# Editing a minibinder for a GyrI-like domain

The starting design is a helical, 75-residue minibinder set against a GyrI-like small molecule binding domain-containing protein from Actinoplanes.

Target sequence: MPLVSSSLIDLRPSHGTFTLRDVDADAGVGASKAIKRAWEEVAASTGYEVWVVRAQDMLLVAVEVQTWDSVPDEPPSGTDWLGPVILPLRCATGDLILSDDARCLDDIVAPAGPGNYTVQVFYAGREEAVAAYQAIAETIGKLPVPKAIAYIDENLRGVERYLLRLYPGRPGREP

Starting design: MRKVLEELEKEYGNQEYTLDIQLKIMNTLAASASEKNAIKIYKFLFKYLGKISLKETFKKLYELVDEIEEEIKNQ

Here is the predicted structure of the unmutated complex.
């Protein structure tokens, strides 16, 4: 069975992005070009850092990171997954971090150790999250901040969702 | 940026701390800053989102603005 690990985290990405990288990669190098492309295509890579642009900035986004020992042979389960965006990721140490400046998963291990990897980025619920926030924005705007945040975290978390699948090898046909 | 923060405190400092007020303070102060420093303002306010009072928010924003302006002065 090629699935090695799966981790889930809820993030509130400041400035609309979260990233996946090797711990030894310089954060933010080449980022402006990748961010611009990710605005257009949801996700992009510098080669050393995968950037994902979320659709809205108030609701908690659910992110799952899966590691596979070989290319996944089936689509992700569940409804409404879009993508994937298929991206390269060079992993110098094999120890990976997924983060948004405030929270992180820092115990992700690349299953074949250091090397070149492919990341599939699936996404769902982006338009739904924008619409859900818009539908309540006037009402929750009048609430005290702690109550407003508790409401959206309790009721609207995970409407916007991402699945990142990592496996050895560069994108395409080259081993 | 300090003058903008003083005007925000004058206008909003005695109001109930609603999400609308939080967003107005954040967006108005960030608009008065360079892109780099606007990012610092957003990250700061998201760090404390829902966790501190309006009075504490202004206190911390003055500290942040003073820090930013000191960095500019020393460049």
């Amino acid at each position: 069975m090629p699935l090695v690990s799966s981790s889930l985290i809820d993030l509130r990405p400041s400035h609309g992005t979260f990233t996946l990288r090797d711990v030894d990669a310089d954060a933010g190098v080449g980022a402006s070009k990748a961010i611009k492309r990710a605005w257009e295509e949801v996700a992009a890579s510098t080669g050393y850092e995968v950037w994902v642009v979320r659709a809205q900035d108030m609701l908690l986004v659910a992110v799952e990171v899966q590691t596979w020992d070989s290319v996944p042979d089936e689509p992700p389960s569940g409804t409404d997954w879009l993508g994937p965006v298929i991206l390269p990721l060079r992993c110098a140490t094999g120890d990976l971090i997924l983060s948004d400046d405030a929270r992180c998963l820092d115990d992700i291990v690349a299953p074949a150790g250091p090397g070149n990897y492919t990341v599939q980025v699936f996404y769902a619920g982006r338009e739904e999250a924008v619409a859900a926030y818009q539908a309540i924005a006037e009402t929750i705007g009048k609430l005290p901040v702690p109550k407003a945040i508790a409401y959206i975290d309790e009721n609207l978390r995970g409407v916007e969702r991402y699945l990142l699948r990592l496996y050895p090898g560069r994108p395409g046909r080259e081993p | 940026m300090r003058k903008v923060l003083e005007e925000l405190e004058k206008e909003y400092g005695n109001q109930e701390y609603t999400l609308d007020i939080q967003l107005k303070i954040m967006n108005t102060l960030a608009a008065s800053a360079s892109e780099k420093n606007a990012i610092k303002i957003y990250k700061f306010l998201f760090k404390y989102l829902g966790k501190i009072s309006l009075k504490e928010t202004f206190k911390k924003l003055y500290e942040l603005v003073d820090e930013i302006e000191e960095e500019i002065k020393n460049q």

Binder residues Tyr17 to Asp20, where a loop enters helix 2, lie along the target and form backbone hydrogen bonds with its Gly141, Leu143 and Val145. From binder helix 3, Ile39, Tyr42 and Lys43 gather around target His15, and Lys43 forms a salt bridge with target Asp101. Binder Phe46 and Leu49 rest on target Arg12, with Leu49 also reaching target Ile149.

Every structure and effect described here is computed rather than measured. Each step edits the parent sequence, meaning the best design so far. Residues belong to the binder unless identified as the target's.

## Step 1

How does p.Thr18Trp/p.Lys43His/p.Leu49Val affect affinity for the target?

Prediction: Affinity drops sharply. In the parent, Thr18 lies against target Lys142 and Leu143, Lys43 pairs with target Asp101, and Leu49 meets target Arg12 and Ile149. The variant cannot be placed reliably. A shorter, mostly neutral histidine would probably forfeit the salt bridge, but any of the edits could be responsible.

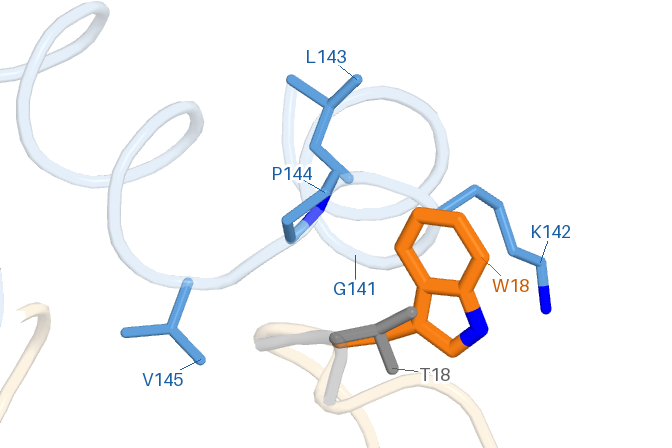
p.Thr18Trp beside target Gly141 to Val145, with the old side chain gray, the new one orange and target residues blue. Here and below, any dashes link polar atoms that lie close in one sampled model; the text counts only contacts that most of the models share.

## Step 2

Is the p.Ile39Tyr/p.Gly50Trp version a better binder than the parent sequence?

Prediction: No, it is a poorer binder. Ile39 originally sits against target His15, while loop residue Gly50 grazes target Val145 and Pro146. No dependable binding arrangement emerges for the variant, so crowding by the added rings is only a possibility.

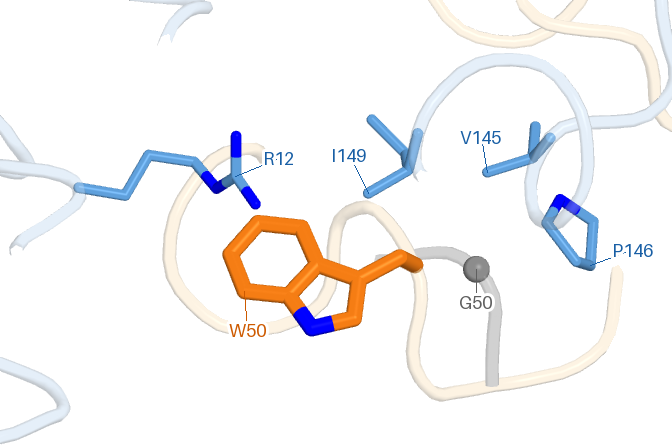
p.Gly50Trp with target Arg12, Val145, Pro146 and Ile149.

## Step 3

Does p.Leu23Ser/p.Gly50Leu favour or disfavour binding?

Prediction: It strongly disfavours binding. Leu23, in helix 2, only brushes target Met58 and Tyr133, and Gly50 is similarly peripheral. The variant's position on the target is uncertain, and such light contacts do not explain so large a loss.

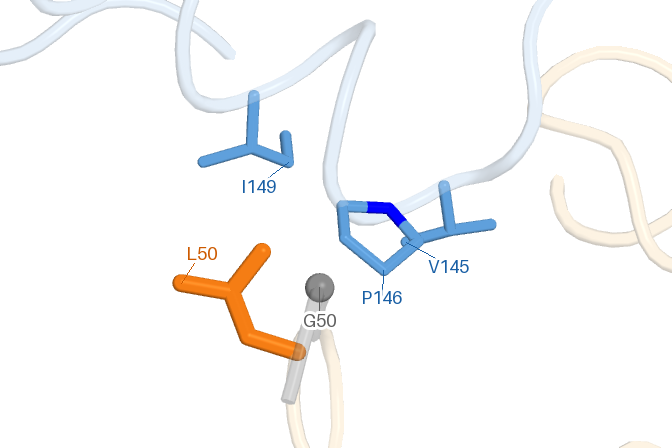
p.Gly50Leu with target Val145, Pro146 and Ile149.

## Step 4

How does the p.Gln22Phe/p.Ile41Val variant bind compared with the parent sequence?

Prediction: It binds much more tightly, and both edits are carried forward. In helix 2, Phe22 skims target Val145 just as glutamine did. Position 41, in helix 3, has no lasting target contact with either side chain. Elsewhere, Phe46 gains contact with target Met58 and Tyr42 leaves target His15. The benefit may come indirectly from repacking, since contacts at the edited positions do not account for it.

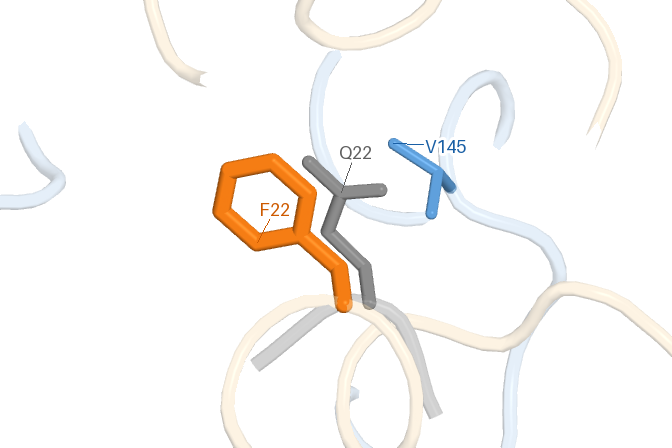
p.Gln22Phe with target Val145.

## Step 5

Would the binder bind better or worse after p.Tyr17Glu/p.Thr18Ile?

Prediction: Much worse. The parent's Tyr17 rests on target Val145, and Thr18 hydrogen-bonds to the backbone of target Gly141. The variant finds no convincing placement. Glutamate may be a poor partner for the nonpolar valine, and isoleucine lacks threonine's hydroxyl, but the effects cannot be separated.

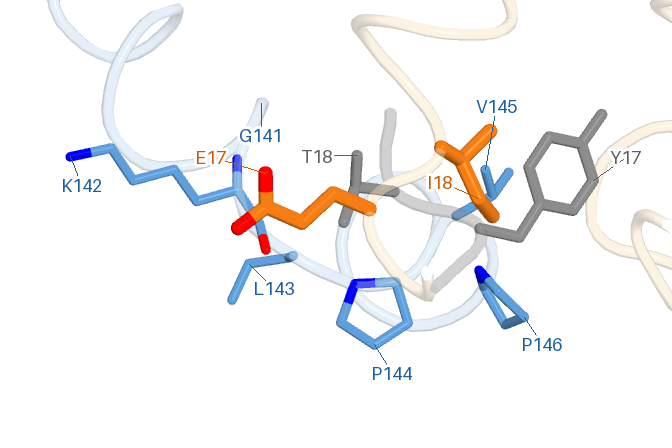
p.Tyr17Glu/p.Thr18Ile laid onto the parent's pose, with target Gly141 to Pro146.

## Step 6

What effect does p.Glu16Arg/p.Leu49Phe have on affinity?

Prediction: Affinity decreases. Loop position 16 stays at the fringe of target Pro144 despite the charge reversal. Phe49 meets target Arg12, Val145 and Ile149, as the parent's leucine does. With the same partners before and after, the cause is unclear.

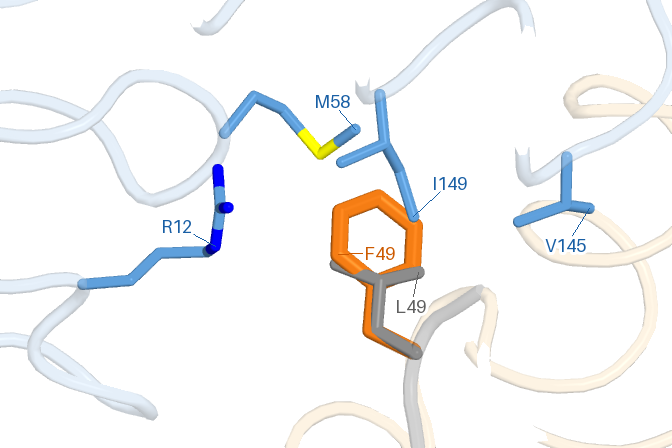
p.Leu49Phe with target Arg12, Met58, Val145 and Ile149.

## Step 7

Does p.Met26Arg/p.Ala30Ser/p.Phe58Leu make a better binder than the parent sequence?

Prediction: Yes, it is the better binder, and all three edits are kept. None of these positions previously held a stable target contact. Arg26 now reaches from helix 2 to form a salt bridge with target Asp57, while Ser30 in the same helix and Leu58 in helix 4 remain uninvolved. Tyr42 picks up target Ser14 and His15, and Leu19 loses target Met58. The new charge pair is a plausible contributor, although it is not tested alone.

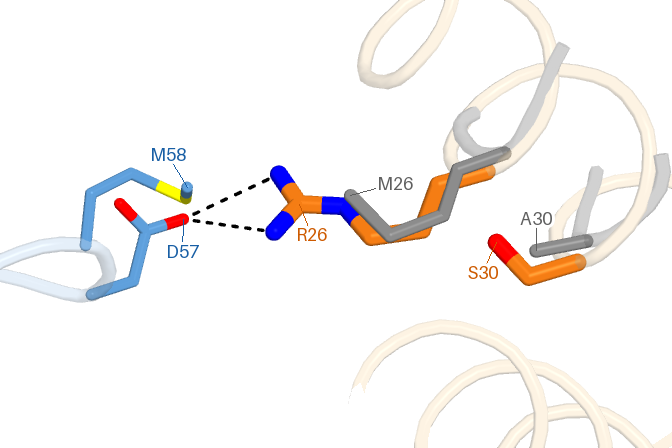
p.Met26Arg/p.Ala30Ser with target Asp57 and Met58.

## Step 8

How does binding by p.Asn37Tyr/p.Tyr42Lys compare with that of the parent sequence?

Prediction: It is tighter, and this variant becomes the parent sequence. Both edits lie in helix 3, where position 37 stays out of the interface. Tyr42 touched target Ser14 and His15, whereas Lys42 keeps only the histidine, which neighbouring Lys43 also regains. A flexible lysine may let this patch settle better, though an indirect contribution from Tyr37 is possible.

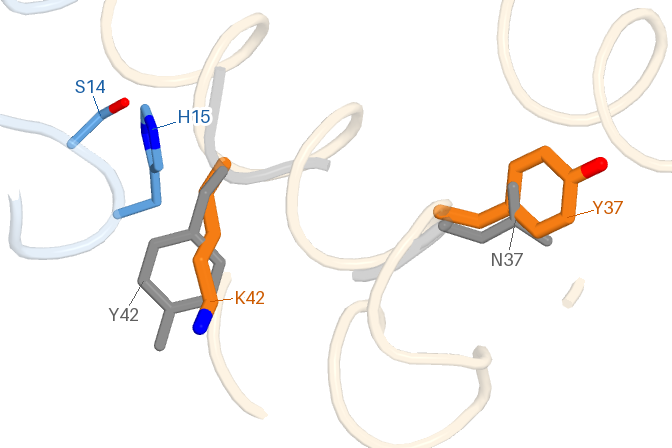
p.Asn37Tyr/p.Tyr42Lys with target Ser14 and His15.

## Step 9

Would binding be better or worse with p.Glu16Ser/p.Tyr17Phe/p.Leu23Phe?

Prediction: Far worse. Ser16 gives up a faint contact with target Pro144, but Phe17 preserves the packing and backbone bond to target Val145, and Phe23 meets target Met58 as Leu23 now does. Elsewhere, Phe22 loses the contact it has acquired with target Met58, and Leu49 loses target Arg12. A larger ring at position 23 may displace its neighbour.

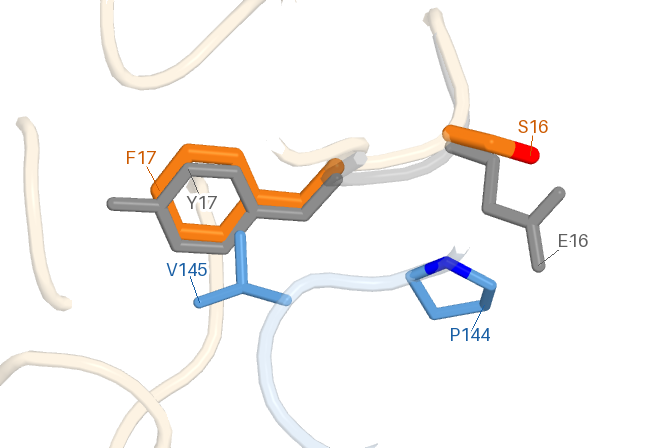
p.Glu16Ser/p.Tyr17Phe with target Pro144 and Val145.

## Step 10

What happens to affinity with p.Asp20Ser/p.Phe22Met?

Prediction: Affinity falls steeply. Ser20 retains aspartate's contacts with target Gly141 and adds a hydrogen bond to its backbone. Met22, however, abandons target Met58 and only grazes target Val145. Leu19 gains target Met58 as Phe46 loses it, and Leu49 leaves target Val145. The extra hydrogen bond apparently cannot make up for the lost packing or charge.

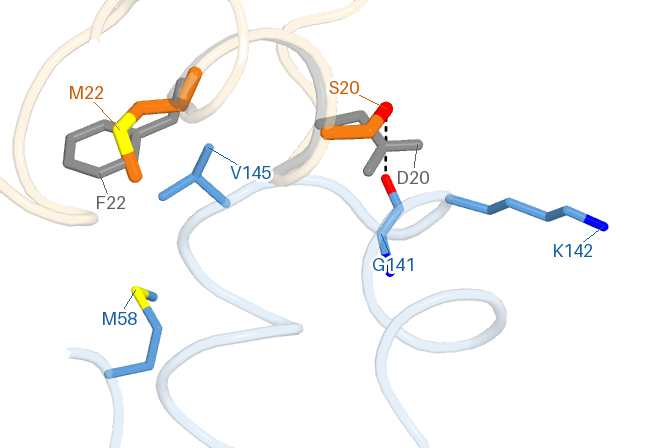
p.Asp20Ser/p.Phe22Met with target Met58, Gly141, Lys142 and Val145.

## Step 11

Is p.Glu16Phe/p.Leu23Met/p.Lys42Arg a better binder than the parent sequence?

Prediction: No, it is a much poorer one. Phe16 loses the light touch on target Pro144, Met23 loosens from target Met58, and Arg42 only skirts target Ser14 and His15, where lysine rested on the histidine. Leu19 also replaces Phe22 against target Met58. Keeping the chemical class at positions 23 and 42 seems insufficient to preserve the fit here.

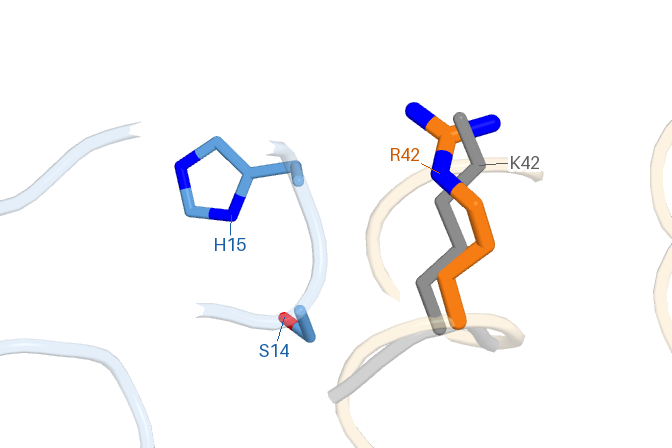
p.Lys42Arg with target Ser14 and His15.

## Step 12

Is binding favoured or disfavoured by p.Asp20Tyr/p.Lys43Thr?

Prediction: It is heavily disfavoured. The parent holds target Gly141 through Asp20, and target His15 and Asp101 through Lys43. The variant yields no trustworthy complex. Threonine cannot supply the salt bridge, and tyrosine may be awkward at the start of helix 2, so both patches could suffer.

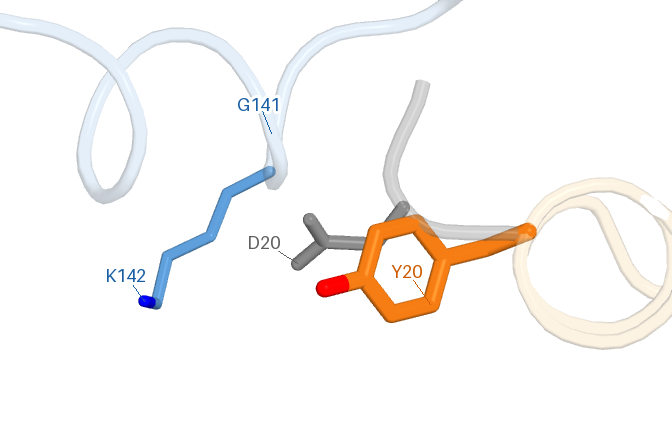
p.Asp20Tyr laid onto the parent's pose, with target Gly141 and Lys142.

## Step 13

How does the p.Asp20Asn/p.Lys59Ser/p.Asp66Glu variant bind relative to the parent sequence?

Prediction: It binds far more weakly. Of the original residues, only Asp20 steadily touches the target, at its Gly141; the other two sit in helix 4. The variant's placement is unresolved. Aspartate often stabilises the start of a helix, which may matter here, but effects from helix 4 cannot be excluded.

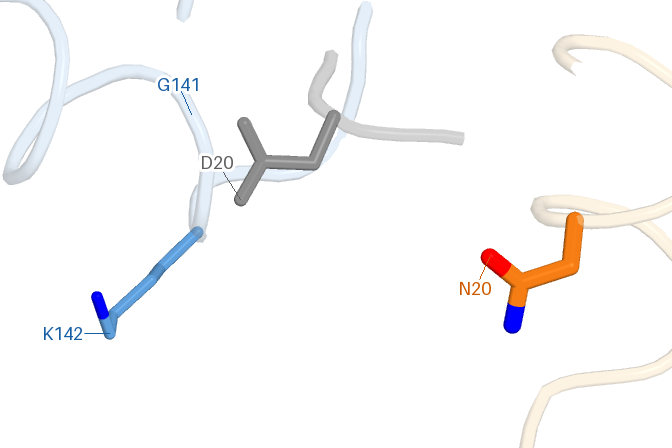
p.Asp20Asn superimposed on the parent's pose, with target Gly141 and Lys142.

## Step 14

Would the design bind better or worse after p.Arg26Asn/p.Leu49Asp?

Prediction: Worse, by a wide margin. Asn26 loses the salt bridge to target Asp57. Where Leu49 nestled against target Arg12, Val145 and Ile149, aspartate makes only glancing contact with target Val145, Pro146 and Ile149, a nonpolar patch that probably suits a carboxylate poorly. Phe22 also shifts from target Met58 to target Val145, and Phe46 loses target Ser14.

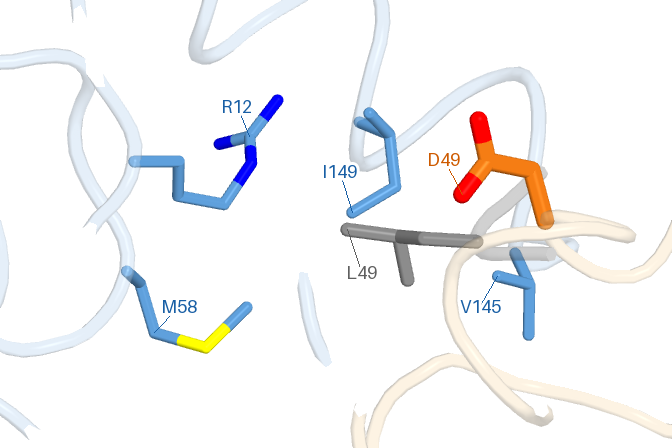
p.Leu49Asp with target Arg12, Met58, Val145 and Ile149.

## Step 15

How does affinity respond to p.Arg26Met/p.Phe46Ile/p.Gly50Pro?

Prediction: Affinity decreases greatly. Met26 cannot pair with target Asp57, and Ile46 keeps target Arg12 and Ser14 but falls short of target Met58. Phe22 also loses that methionine, and Leu49 loses target Arg12. Pro50 presses on target Val145, Pro146 and Ile149 more closely than glycine did, apparently without offsetting these losses.

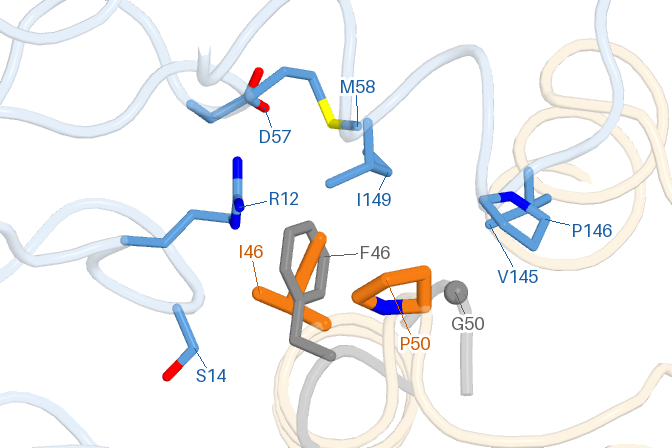
p.Phe46Ile/p.Gly50Pro with target Arg12, Ser14, Met58, Val145, Pro146 and Ile149.

## Step 16

Does the p.Leu19Ile/p.Phe46Glu/p.Leu49Met version bind better than the parent sequence?

Prediction: No, it is a far poorer binder. Ile19 adds contacts with target Met58 and Val145 but loses the backbone bond to target Gly141. Glu46 surrenders the ring's packing and merely brushes target Ser14 and His15. Met49 trades target Val145 for target Met58, which Phe22 leaves. The missing ring and hydrogen bond may outweigh the new contacts.

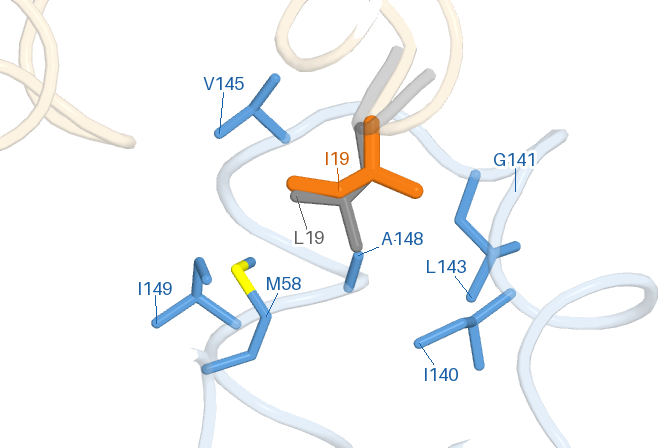
p.Leu19Ile with target Met58, Ile140, Gly141, Leu143, Val145 and Ala148.

## Step 17

Does p.Phe46Leu/p.Gly50Ala favour or disfavour binding?

Prediction: It disfavours binding. Leu46 holds target Arg12 and Ser14 but misses target Met58, while Ala50 gains packing against target Pro146 and Ile149. Lys43 slips off target His15, and Leu49 off target Val145. As with isoleucine and glutamate, the replacement at position 46 seems to lack phenylalanine's reach.

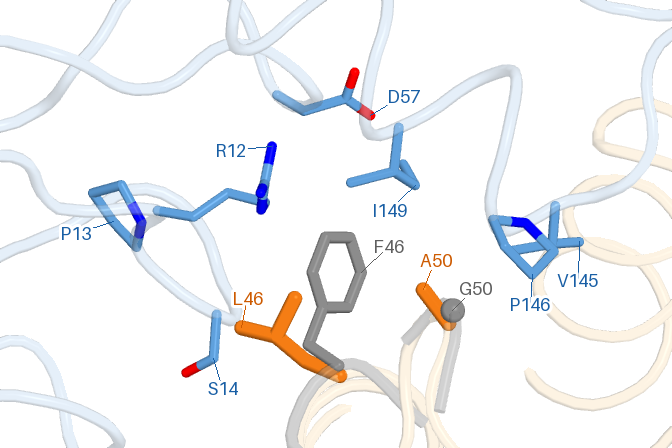
p.Phe46Leu/p.Gly50Ala with target Arg12, Ser14, Val145, Pro146 and Ile149.

## What does this target want from a binder?

The best design comes from step 8 and is predicted to bind far better than the start, with a confidently modelled interface. It carries p.Gln22Phe/p.Met26Arg/p.Ala30Ser/p.Asn37Tyr/p.Ile41Val/p.Tyr42Lys/p.Phe58Leu.

Final design: MRKVLEELEKEYGNQEYTLDIFLKIRNTLSASASEKYAIKVKKFLFKYLGKISLKETLKKLYELVDEIEEEIKNQ

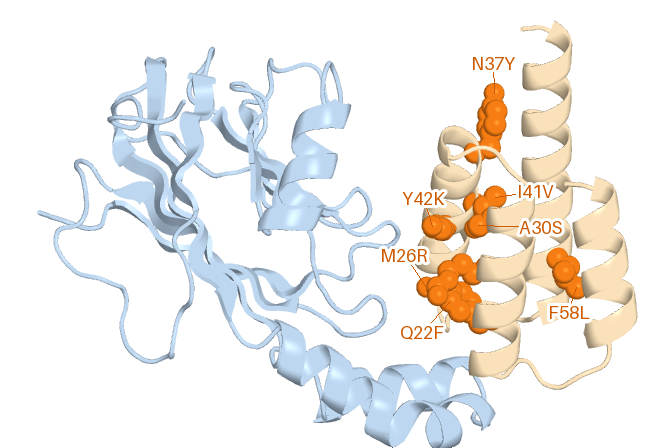
The whole final complex, with the target pale blue, the binder pale orange and side chains that differ from the start as orange spheres.

Because every step combines edits, preferences at single positions are inferences. The predictions favour keeping Tyr17, Thr18, Leu19 and Asp20, the segment whose backbone bonds to target Gly141, Leu143 and Val145. They favour a nonpolar centre, with aromatic Phe22 and Phe46 joining Leu23 around target Met58, and Leu49 against target Arg12, Val145 and Ile149. Around it, they favour positive charges facing acids, Arg26 for target Asp57 and Lys43 for target Asp101, with Ile39 and Lys42 against target His15.

The predictions disfavour variants that put acids at positions 17, 46 or 49, remove either salt bridge, or replace Asp20 or Gly50. They also argue against adding contacts at the expense of the phenylalanine packing on target Met58.